Engineer: The target is a Cupin 2 conserved barrel domain-containing protein from Hymenobacteraceae: MKMNIPEQLEFKDDKPATLQLKNTDKQHTIVIGLKKGQILKKHFSATPALLIVLKGLIAFEMEGTTTQVAALNTFDIPPTIPHEVTGVEESIFLLIKDKA

The starting antibody Fv, with its heavy (H:) and light (L:) chains each numbered sequentially, is: VH: DVQLQESGPSLVKPSQTLSLTCSVTGDSITSYSLSWIRKFPGNRLEYMGYVSYSGSTYYNPSLKSRISITRDTSKNQYYLDLNSVTTEDTATYYCANNQGDYWGQGTLVTVSA VL: DIVLTQSPATLSVTPGNSVSLSCRASQSVLQLLHWYQQKSHESPRLLIKFASIRMSGIPSRFSGSGSGTDFTLSINSVETEDFGMYFCQQALQPNRTFGGGTKLEIK

Folding the sequences together gives this model.
Amino acid sequence: MKMNIPEQLEFKDDKPATLQLKNTDKQHTIVIGLKKGQILKKHFSATPALLIVLKGLIAFEMEGTTTQVAALNTFDIPPTIPHEVTGVEESIFLLIKDKA
Amino acid sequence: DVQLQESGPSLVKPSQTLSLTCSVTGDSITSYSLSWIRKFPGNRLEYMGYVSYSGSTYYNPSLKSRISITRDTSKNQYYLDLNSVTTEDTATYYCANNQGDYWGQGTLVTVSA
Amino acid sequence: DIVLTQSPATLSVTPGNSVSLSCRASQSVLQLLHWYQQKSHESPRLLIKFASIRMSGIPSRFSGSGSGTDFTLSINSVETEDFGMYFCQQALQPNRTFGGGTKLEIK
Repeated sequence: MKMNIPEQLEFKDDKPATLQLKNTDKQHTIVIGLKKGQILKKHFSATPALLIVLKGLIAFEMEGTTTQVAALNTFDIPPTIPHEVTGVEESIFLLIKDKA
Repeated sequence: DVQLQESGPSLVKPSQTLSLTCSVTGDSITSYSLSWIRKFPGNRLEYMGYVSYSGSTYYNPSLKSRISITRDTSKNQYYLDLNSVTTEDTATYYCANNQGDYWGQGTLVTVSA
Repeated sequence: DIVLTQSPATLSVTPGNSVSLSCRASQSVLQLLHWYQQKSHESPRLLIKFASIRMSGIPSRFSGSGSGTDFTLSINSVETEDFGMYFCQQALQPNRTFGGGTKLEIK
């Protein structure tokens, strides 16, 4: 079934926008929307994840380093390491998480 | 609220080791990466290094042979050791989280004979 | 190391007027540049993160702009509480570096 992410994703003032795309026994795919300056606060996962930027520009902070990730670029998130994402611009990205 | 507080000696003799503690209240240090920064007379700031959430360290290359940054999660404290100090190490020393939104008040350390 | 050059070194301003502080990097730092304020006998205070994101609790008269090598901190209608030192800091490399600072003083 077709899904239009911009139509379904509602940006919010007080927290990141989220949209569940797929949740299977093997993986969980979530869309995150950030207004400029919004932060997906520090967290981690027990399993690896793949971050894919669909629109905008984010700053990915992990282990004392910051990586700027633009639209159509990806970032491999290692398991168990805390990280935080800031919307440098209004941004939409995917998080594709493995399941144990 | 998270608070950081530096402590240690205010006077250290040349060739000795400068040892400082950063005590954290209001949250567990397992949630943070922490930096040490110093401000020299004349208002120049120097980034000294950090210890990450996982315990990995990064040190400024100009200090790498002399610096050690460690932590004790049970005491909720970070430590700075700077070996073989000279008068050029006289500065105000700060601890701060890597994002830069929490800073200690700073502690002045004078290196003098 | 990435060298950050701040200008002017000292900026004298009458309260109510607006000012711009410059920070120039020796190589591109993308948008990974932060601005701090430090008043006498205080710790640095983070004002602007990632070139243009004003931190919570920072008055709206502060704003940041720029990318790459040229960055500006603007203070619209300076107040007496604003004087002090202003530093830029790059966060592209693990070996973070600071600019030499701009002293903002009341004319």

Analyst: Every structure and binding effect here is a computer prediction, not a measurement.

Engineer: In the first trial, which way does predicted binding move with H:Q99->K + L:L30->G?

Analyst: Upward, so this becomes the current lead. In CDR-H3, the glutamine only grazes the target, whereas the lysine forms a salt bridge with target E84. In CDR-L1, glycine gives up the leucine's packing on target Q68, but the L:V29 backbone gains a hydrogen bond to that residue, and L:Q31 settles against target L57. Either change could be responsible.

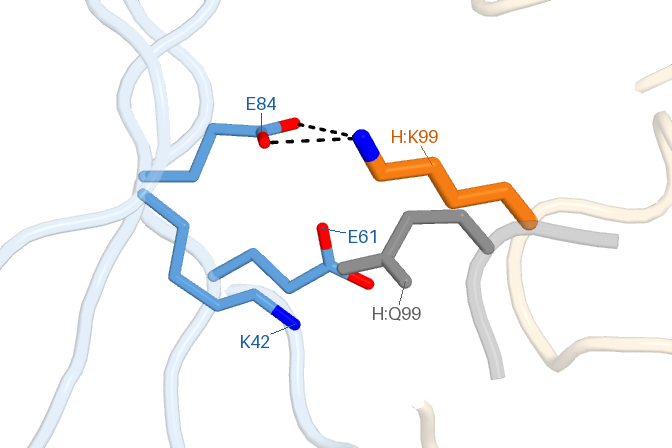
H:Q99->K near target K42, E61 and E84, with the old side chain gray, the new one orange and the target's residues blue. Dashes in these pictures mark polar contacts in a single prediction; the description keeps to bonds found in a majority of the models.

Engineer: Is H:S54->G predicted to bind more tightly than the current lead?

Analyst: No, it is essentially unchanged, and the serine stays. This CDR-H2 residue hydrogen bonds to E63 in a target loop. Glycine loses that bond, which suggests it contributes little.

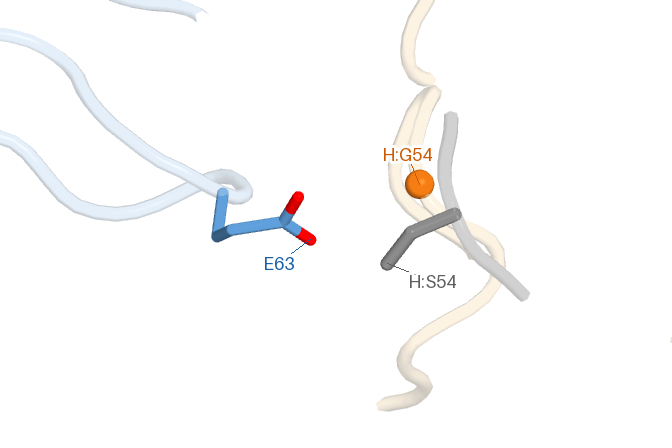
H:S54->G beside target E63.

Engineer: Is H:N98->G + L:I53->P predicted to strengthen or weaken binding?

Analyst: To weaken it greatly, so neither is kept. H:N98 in CDR-H3 only brushes target G64, while L:I53 in CDR-L2 rests against target K36 and G37. The variant has no reliable pose to inspect. Glycine might loosen one loop, or proline distort the other.

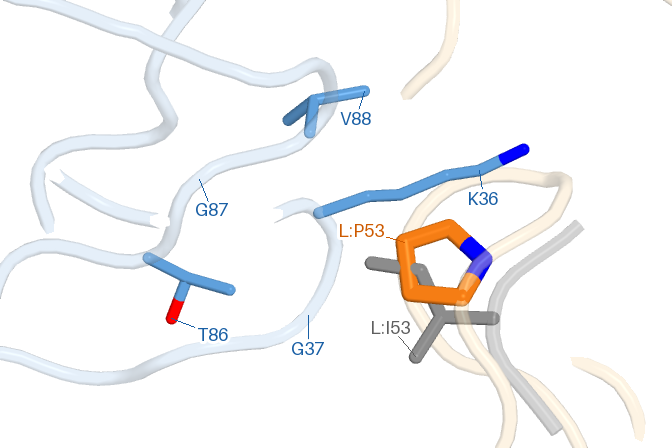
L:I53->P among target K36, G37, T86, G87 and V88.

Engineer: Where does H:S52->T take predicted binding?

Analyst: Nowhere; it stays flat, and the lead stands. Threonine retains a hydroxyl, and like serine it hydrogen bonds to target E63 and lies against it. The extra methyl seems to fit in CDR-H2 without adding anything.

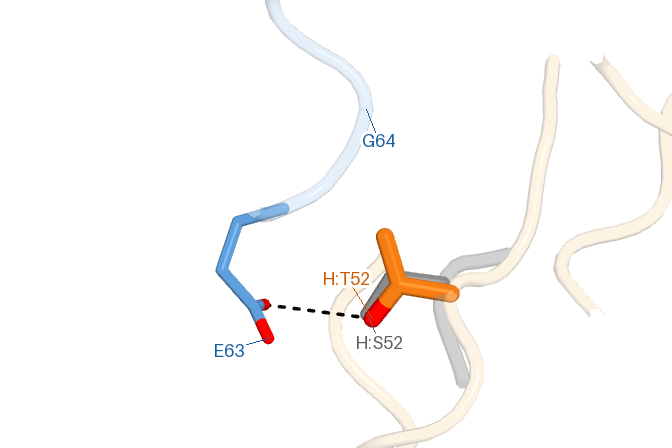
H:S52->T next to target E63 and G64.

Engineer: Does H:S54->Y bind more tightly in the model?

Analyst: No, predicted binding is far weaker, and the change is dropped. No dependable pose emerges. Losing the serine's bond to target E63 is an unlikely cause, since glycine loses it too. The large, rigid ring may be hard to fit here.

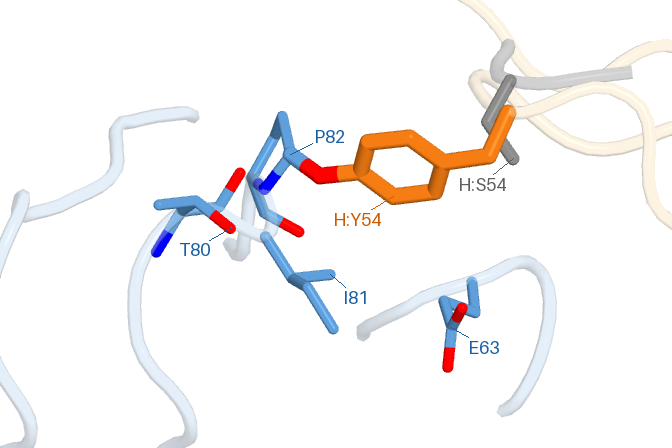
H:S54->Y near target E63, T80, I81 and P82.

Engineer: Should H:Y50->S + H:K99->D + L:V29->H + L:A91->D strengthen or weaken binding?

Analyst: The set is predicted to weaken it and is discarded. H:D99 puts a negative charge beside target E84, replacing a salt bridge with likely repulsion. In CDR-H2, H:S50 loses the tyrosine's contact with target G64, and L:H29 lacks the backbone bond to target Q68. L:D91 in CDR-L3 gains a hydrogen bond to target T66, and H:Y53 meets target K42, apparently without compensating. The charge reversal is a natural suspect, but it isn't isolated.

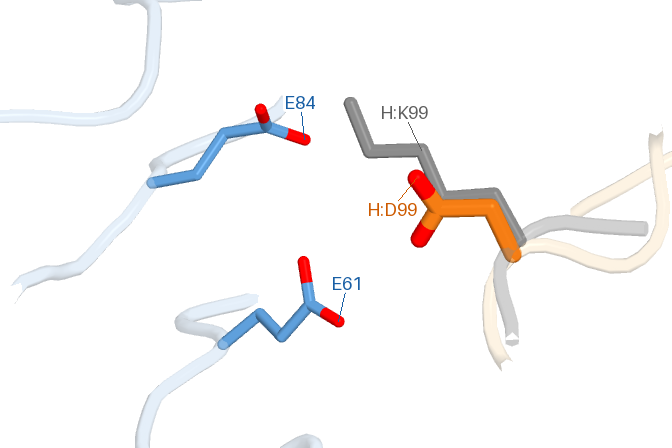
H:K99->D by target E61 and E84.

Engineer: Which direction does the prediction go with L:I53->Y?

Analyst: Sharply downward, so isoleucine stays. The variant cannot be placed on the target with confidence. Isoleucine fits against target K36 and G37, and since glycine has no side chain, that means lying near the target's backbone. There may be no room for an aromatic ring.

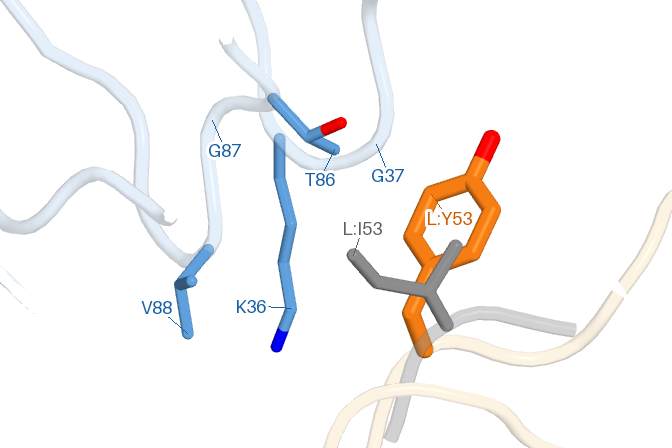
L:I53->Y among target K36, G37, T86, G87 and V88.

Engineer: Is H:Y53->R expected to bind more tightly?

Analyst: No, about equally, and the lead is unchanged. In the lead, this CDR-H2 tyrosine hydrogen bonds to target E63 and packs against E63, I81 and P82. Arginine lies along target K42, P82 and H83 instead, while H:Y50 and H:S56 gain hydrogen bonds to E63. It looks like an even trade.

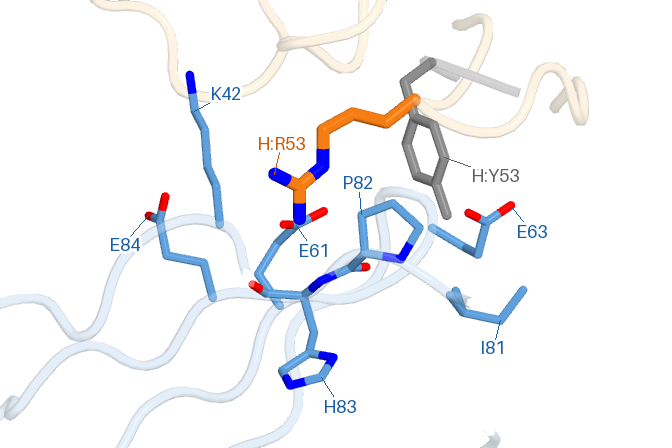
H:Y53->R near target K42, E63, I81, P82 and H83.

Engineer: Does H:N98->Y + L:V29->D + L:L32->F + L:I53->T strengthen or weaken predicted binding?

Analyst: It weakens it greatly, and none of it carries forward. In the lead, L:V29 bonds to target Q68 through its backbone, L:L32 sits on the target strand at T66 and Q68, and L:I53 covers target K36 and G37. Larger rings at L:32 and H:98 might crowd the interface, and threonine offers less greasy surface than isoleucine. Without a trustworthy pose, the cause stays open.

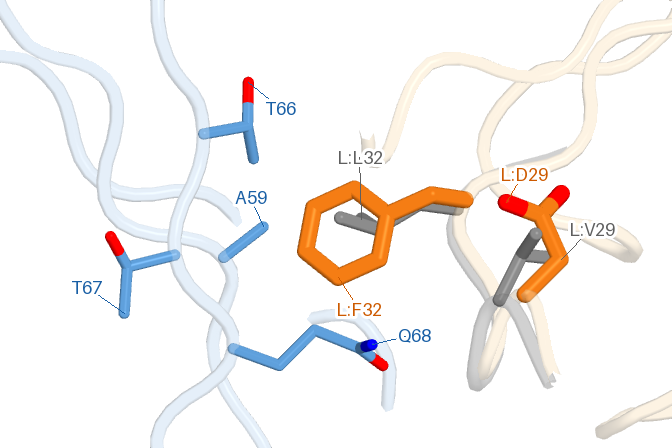
L:L32->F and L:V29->D overlaid on the lead's pose, near target A59, T66, T67 and Q68.

Engineer: How does predicted binding move with H:Y50->F + H:S54->R + H:S56->D + L:G30->K?

Analyst: Far downward, so the lead stays. Again there is no reliable pose. The heavy-chain changes all face the target's E63 and G64 loop, removing hydroxyls and putting an aspartate near E63, where it could be repelled. L:K30 adds bulk near target Q68. These effects can't be separated.

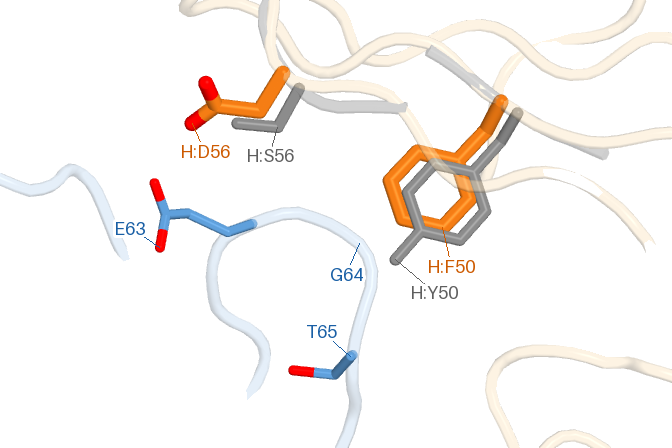
H:Y50->F and H:S56->D beside target E63, G64 and T65.

Engineer: Is H:Y53->E predicted to bind more tightly than the current lead?

Analyst: Yes, much more tightly, and it becomes the lead. Glutamate gives up the tyrosine's contacts with target E63, I81 and P82 and forms a salt bridge with target K42. Hydrogen bonds also appear from H:S33 to the target G64 backbone, from H:Y50 to the E63 backbone, and from the H:S54 backbone to E63. The charge pairing and closer fit plausibly outweigh having negative E63 nearby. Arginine reaches K42 too, but cannot pair with its charge.

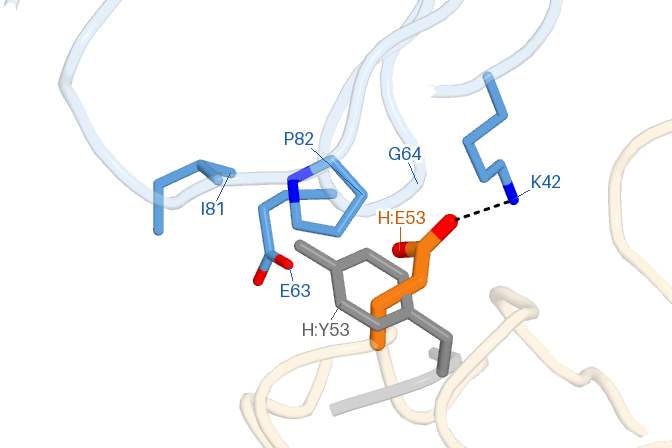
H:Y53->E near target K42, E63, G64, I81 and P82.

Engineer: Is L:L92->I + L:R96->F predicted to strengthen or weaken binding?

Analyst: Neither; it stays about the same, and the pair is left out. Both sit in CDR-L3. Isoleucine, like leucine, only skims the target around T66. Phenylalanine loses the arginine's hydrogen bond to the target G64 backbone, so that bond seems dispensable, unless the changes offset each other.

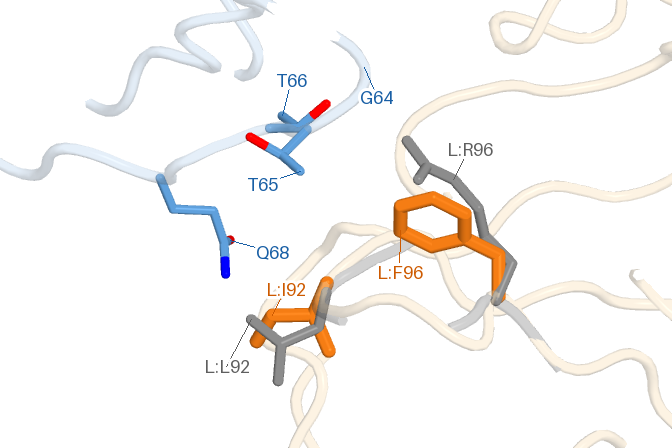
L:R96->F and L:L92->I near target G64, T65, T66 and Q68.

Engineer: Which way does H:S33->V + L:A91->V + L:L92->F + L:P94->N move predicted binding?

Analyst: Upward, and all of them join the lead. In CDR-H1, valine trades the serine's hydrogen bond for packing on target G64, where the lack of a side chain allows a close approach. In CDR-L3, asparagine hydrogen bonds to target T65, which proline's side chain cannot do. L:V91 and L:F92 remain marginal contacts with target T66. H:V33 and L:N94 are the visible candidates, though neither is tested alone.

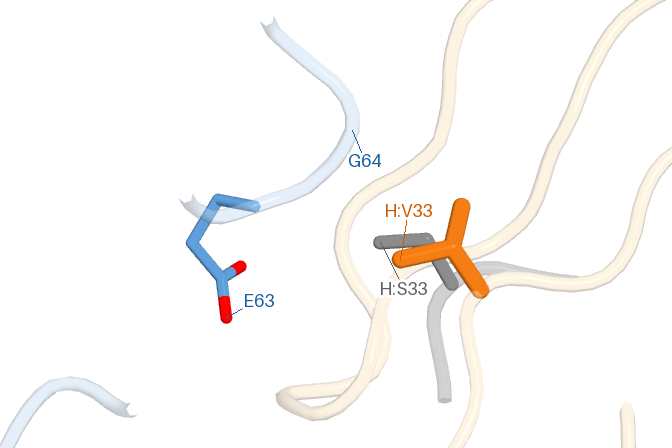
H:S33->V beside target E63 and G64.

Engineer: Does H:S54->A give tighter predicted binding?

Analyst: No, it is essentially unchanged, and serine is retained. Alanine loses the side-chain hydrogen bond to target E63 but keeps the backbone one. As with glycine, the hydroxyl looks optional.

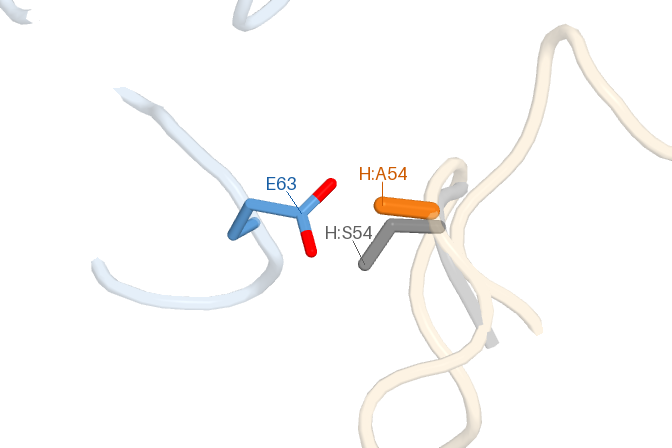
H:S54->A beside target E63.

Engineer: Is L:F50->R expected to strengthen or weaken binding?

Analyst: To weaken it severely, so phenylalanine stays. Its ring, in CDR-L2, covers a patch formed by target A59, T66, T86 and V88. The arginine variant has no convincing pose. Those small, uncharged side chains probably suit a flat hydrophobic ring far better than a charge that is costly to bury.

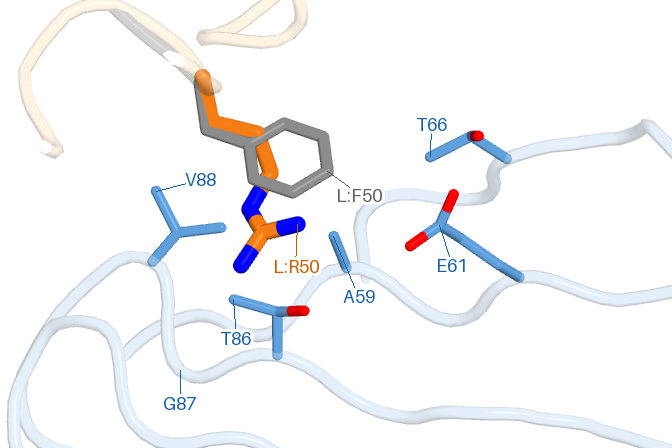
L:F50->R overlaid on the lead's pose, near target A59, E61, T66, T86, G87 and V88.

Engineer: What direction does predicted binding take with H:S54->R alone?

Analyst: It stays level, and the lead holds. Arginine loses the serine's side-chain bond, keeps the backbone bond to target E63, and stretches along target E63, I81 and P82. H:S56 also gains a bond to E63. Size alone therefore seems not to explain the tyrosine result here. A flexible chain may fit where a ring cannot, although the lead has also changed since that trial.

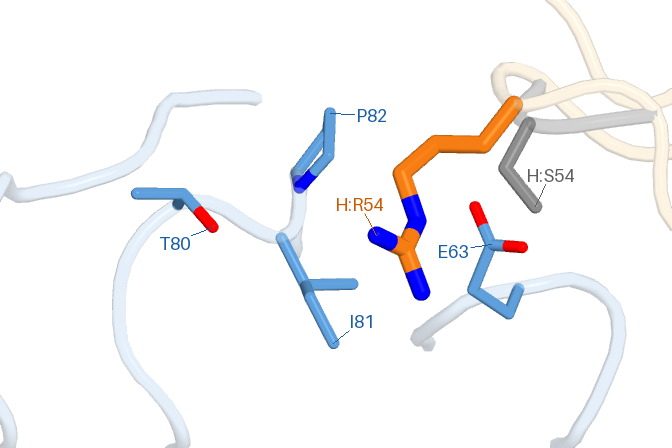
H:S54->R near target E63, T80, I81 and P82.

Engineer: Is H:E53->D + L:F50->R modelled to bind more tightly?

Analyst: No, far more weakly, and both are dropped. No reliable pose is found. L:F50->R does the same alone, presumably by uncovering the hydrophobic patch, so we learn nothing about whether the shorter aspartate can reach target K42.

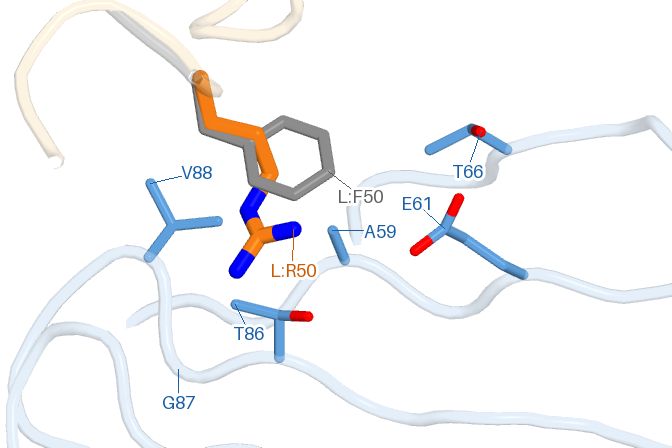
L:F50->R overlaid on the lead's pose, among target A59, E61, T66, T86, G87 and V88.

Engineer: Does H:S31->F + L:K49->Y strengthen or weaken predicted binding?

Analyst: It weakens it, so the lead stays. In CDR-H1, phenylalanine keeps the backbone bond to target K42 and adds packing on target F44 and P82. Framework position L:49 only grazes the target near I39 and T86 with either residue. H:E53 gains a bond to the target E63 backbone, but the H:K99 salt bridge to target E84 and the H:S54 backbone bond to E63 disappear. Those losses may outweigh the new packing, though either change could cause them.

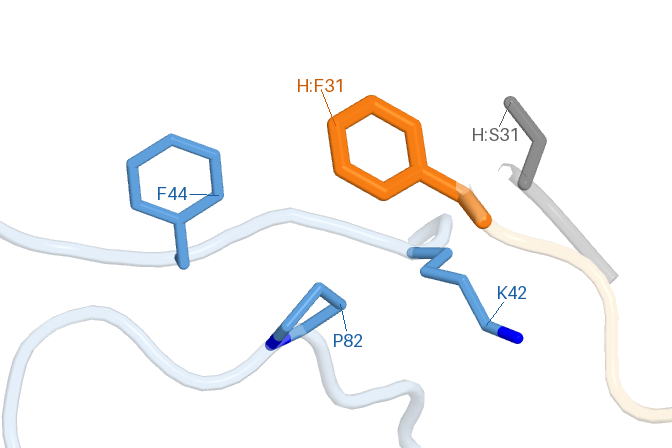
H:S31->F near target K42, F44 and P82.

Engineer: Which design is best overall?

Analyst: The one carrying H:S33->V + H:Y53->E + H:Q99->K + L:L30->G + L:A91->V + L:L92->F + L:P94->N. It has a confidently modelled interface and is predicted to bind far better than the start. Its sequence is: VH: DVQLQESGPSLVKPSQTLSLTCSVTGDSITSYVLSWIRKFPGNRLEYMGYVSESGSTYYNPSLKSRISITRDTSKNQYYLDLNSVTTEDTATYYCANNKGDYWGQGTLVTVSA VL: DIVLTQSPATLSVTPGNSVSLSCRASQSVGQLLHWYQQKSHESPRLLIKFASIRMSGIPSRFSGSGSGTDFTLSINSVETEDFGMYFCQQVFQNNRTFGGGTKLEIK

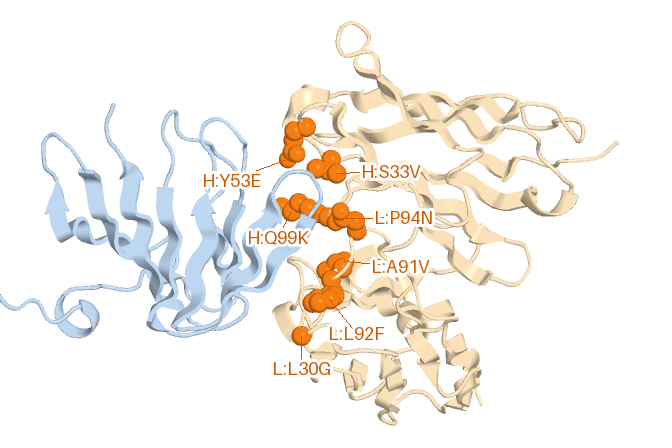
The whole final complex, with the target pale blue, the binder pale orange and the side chains that differ from the start as orange spheres.

Engineer: What does this target want from a binder?

Analyst: The predictions favor complementary charges on the heavy chain: glutamate at H:53 for target K42, the clearest single gain, and probably lysine at H:99 for target E84. Around the target's E63 and G64 loop, they favor a small hydroxyl side chain at H:52, with H:Y50 and H:V33 packing alongside. H:54 accepts glycine, alanine, serine or arginine.

On the light chain, they favor phenylalanine at L:50 over the target's A59, T66, T86 and V88 patch, and isoleucine at L:53 against target K36 and G37. The best design also holds target Q68 with L:Q31 and L:L32, and T65 with L:N94, though their separate contributions are unknown.

The predictions argue against arginine at L:50, tyrosine at L:53 or H:54 and, less certainly, an acid at H:99 or extra packing gained at the expense of the E84 salt bridge.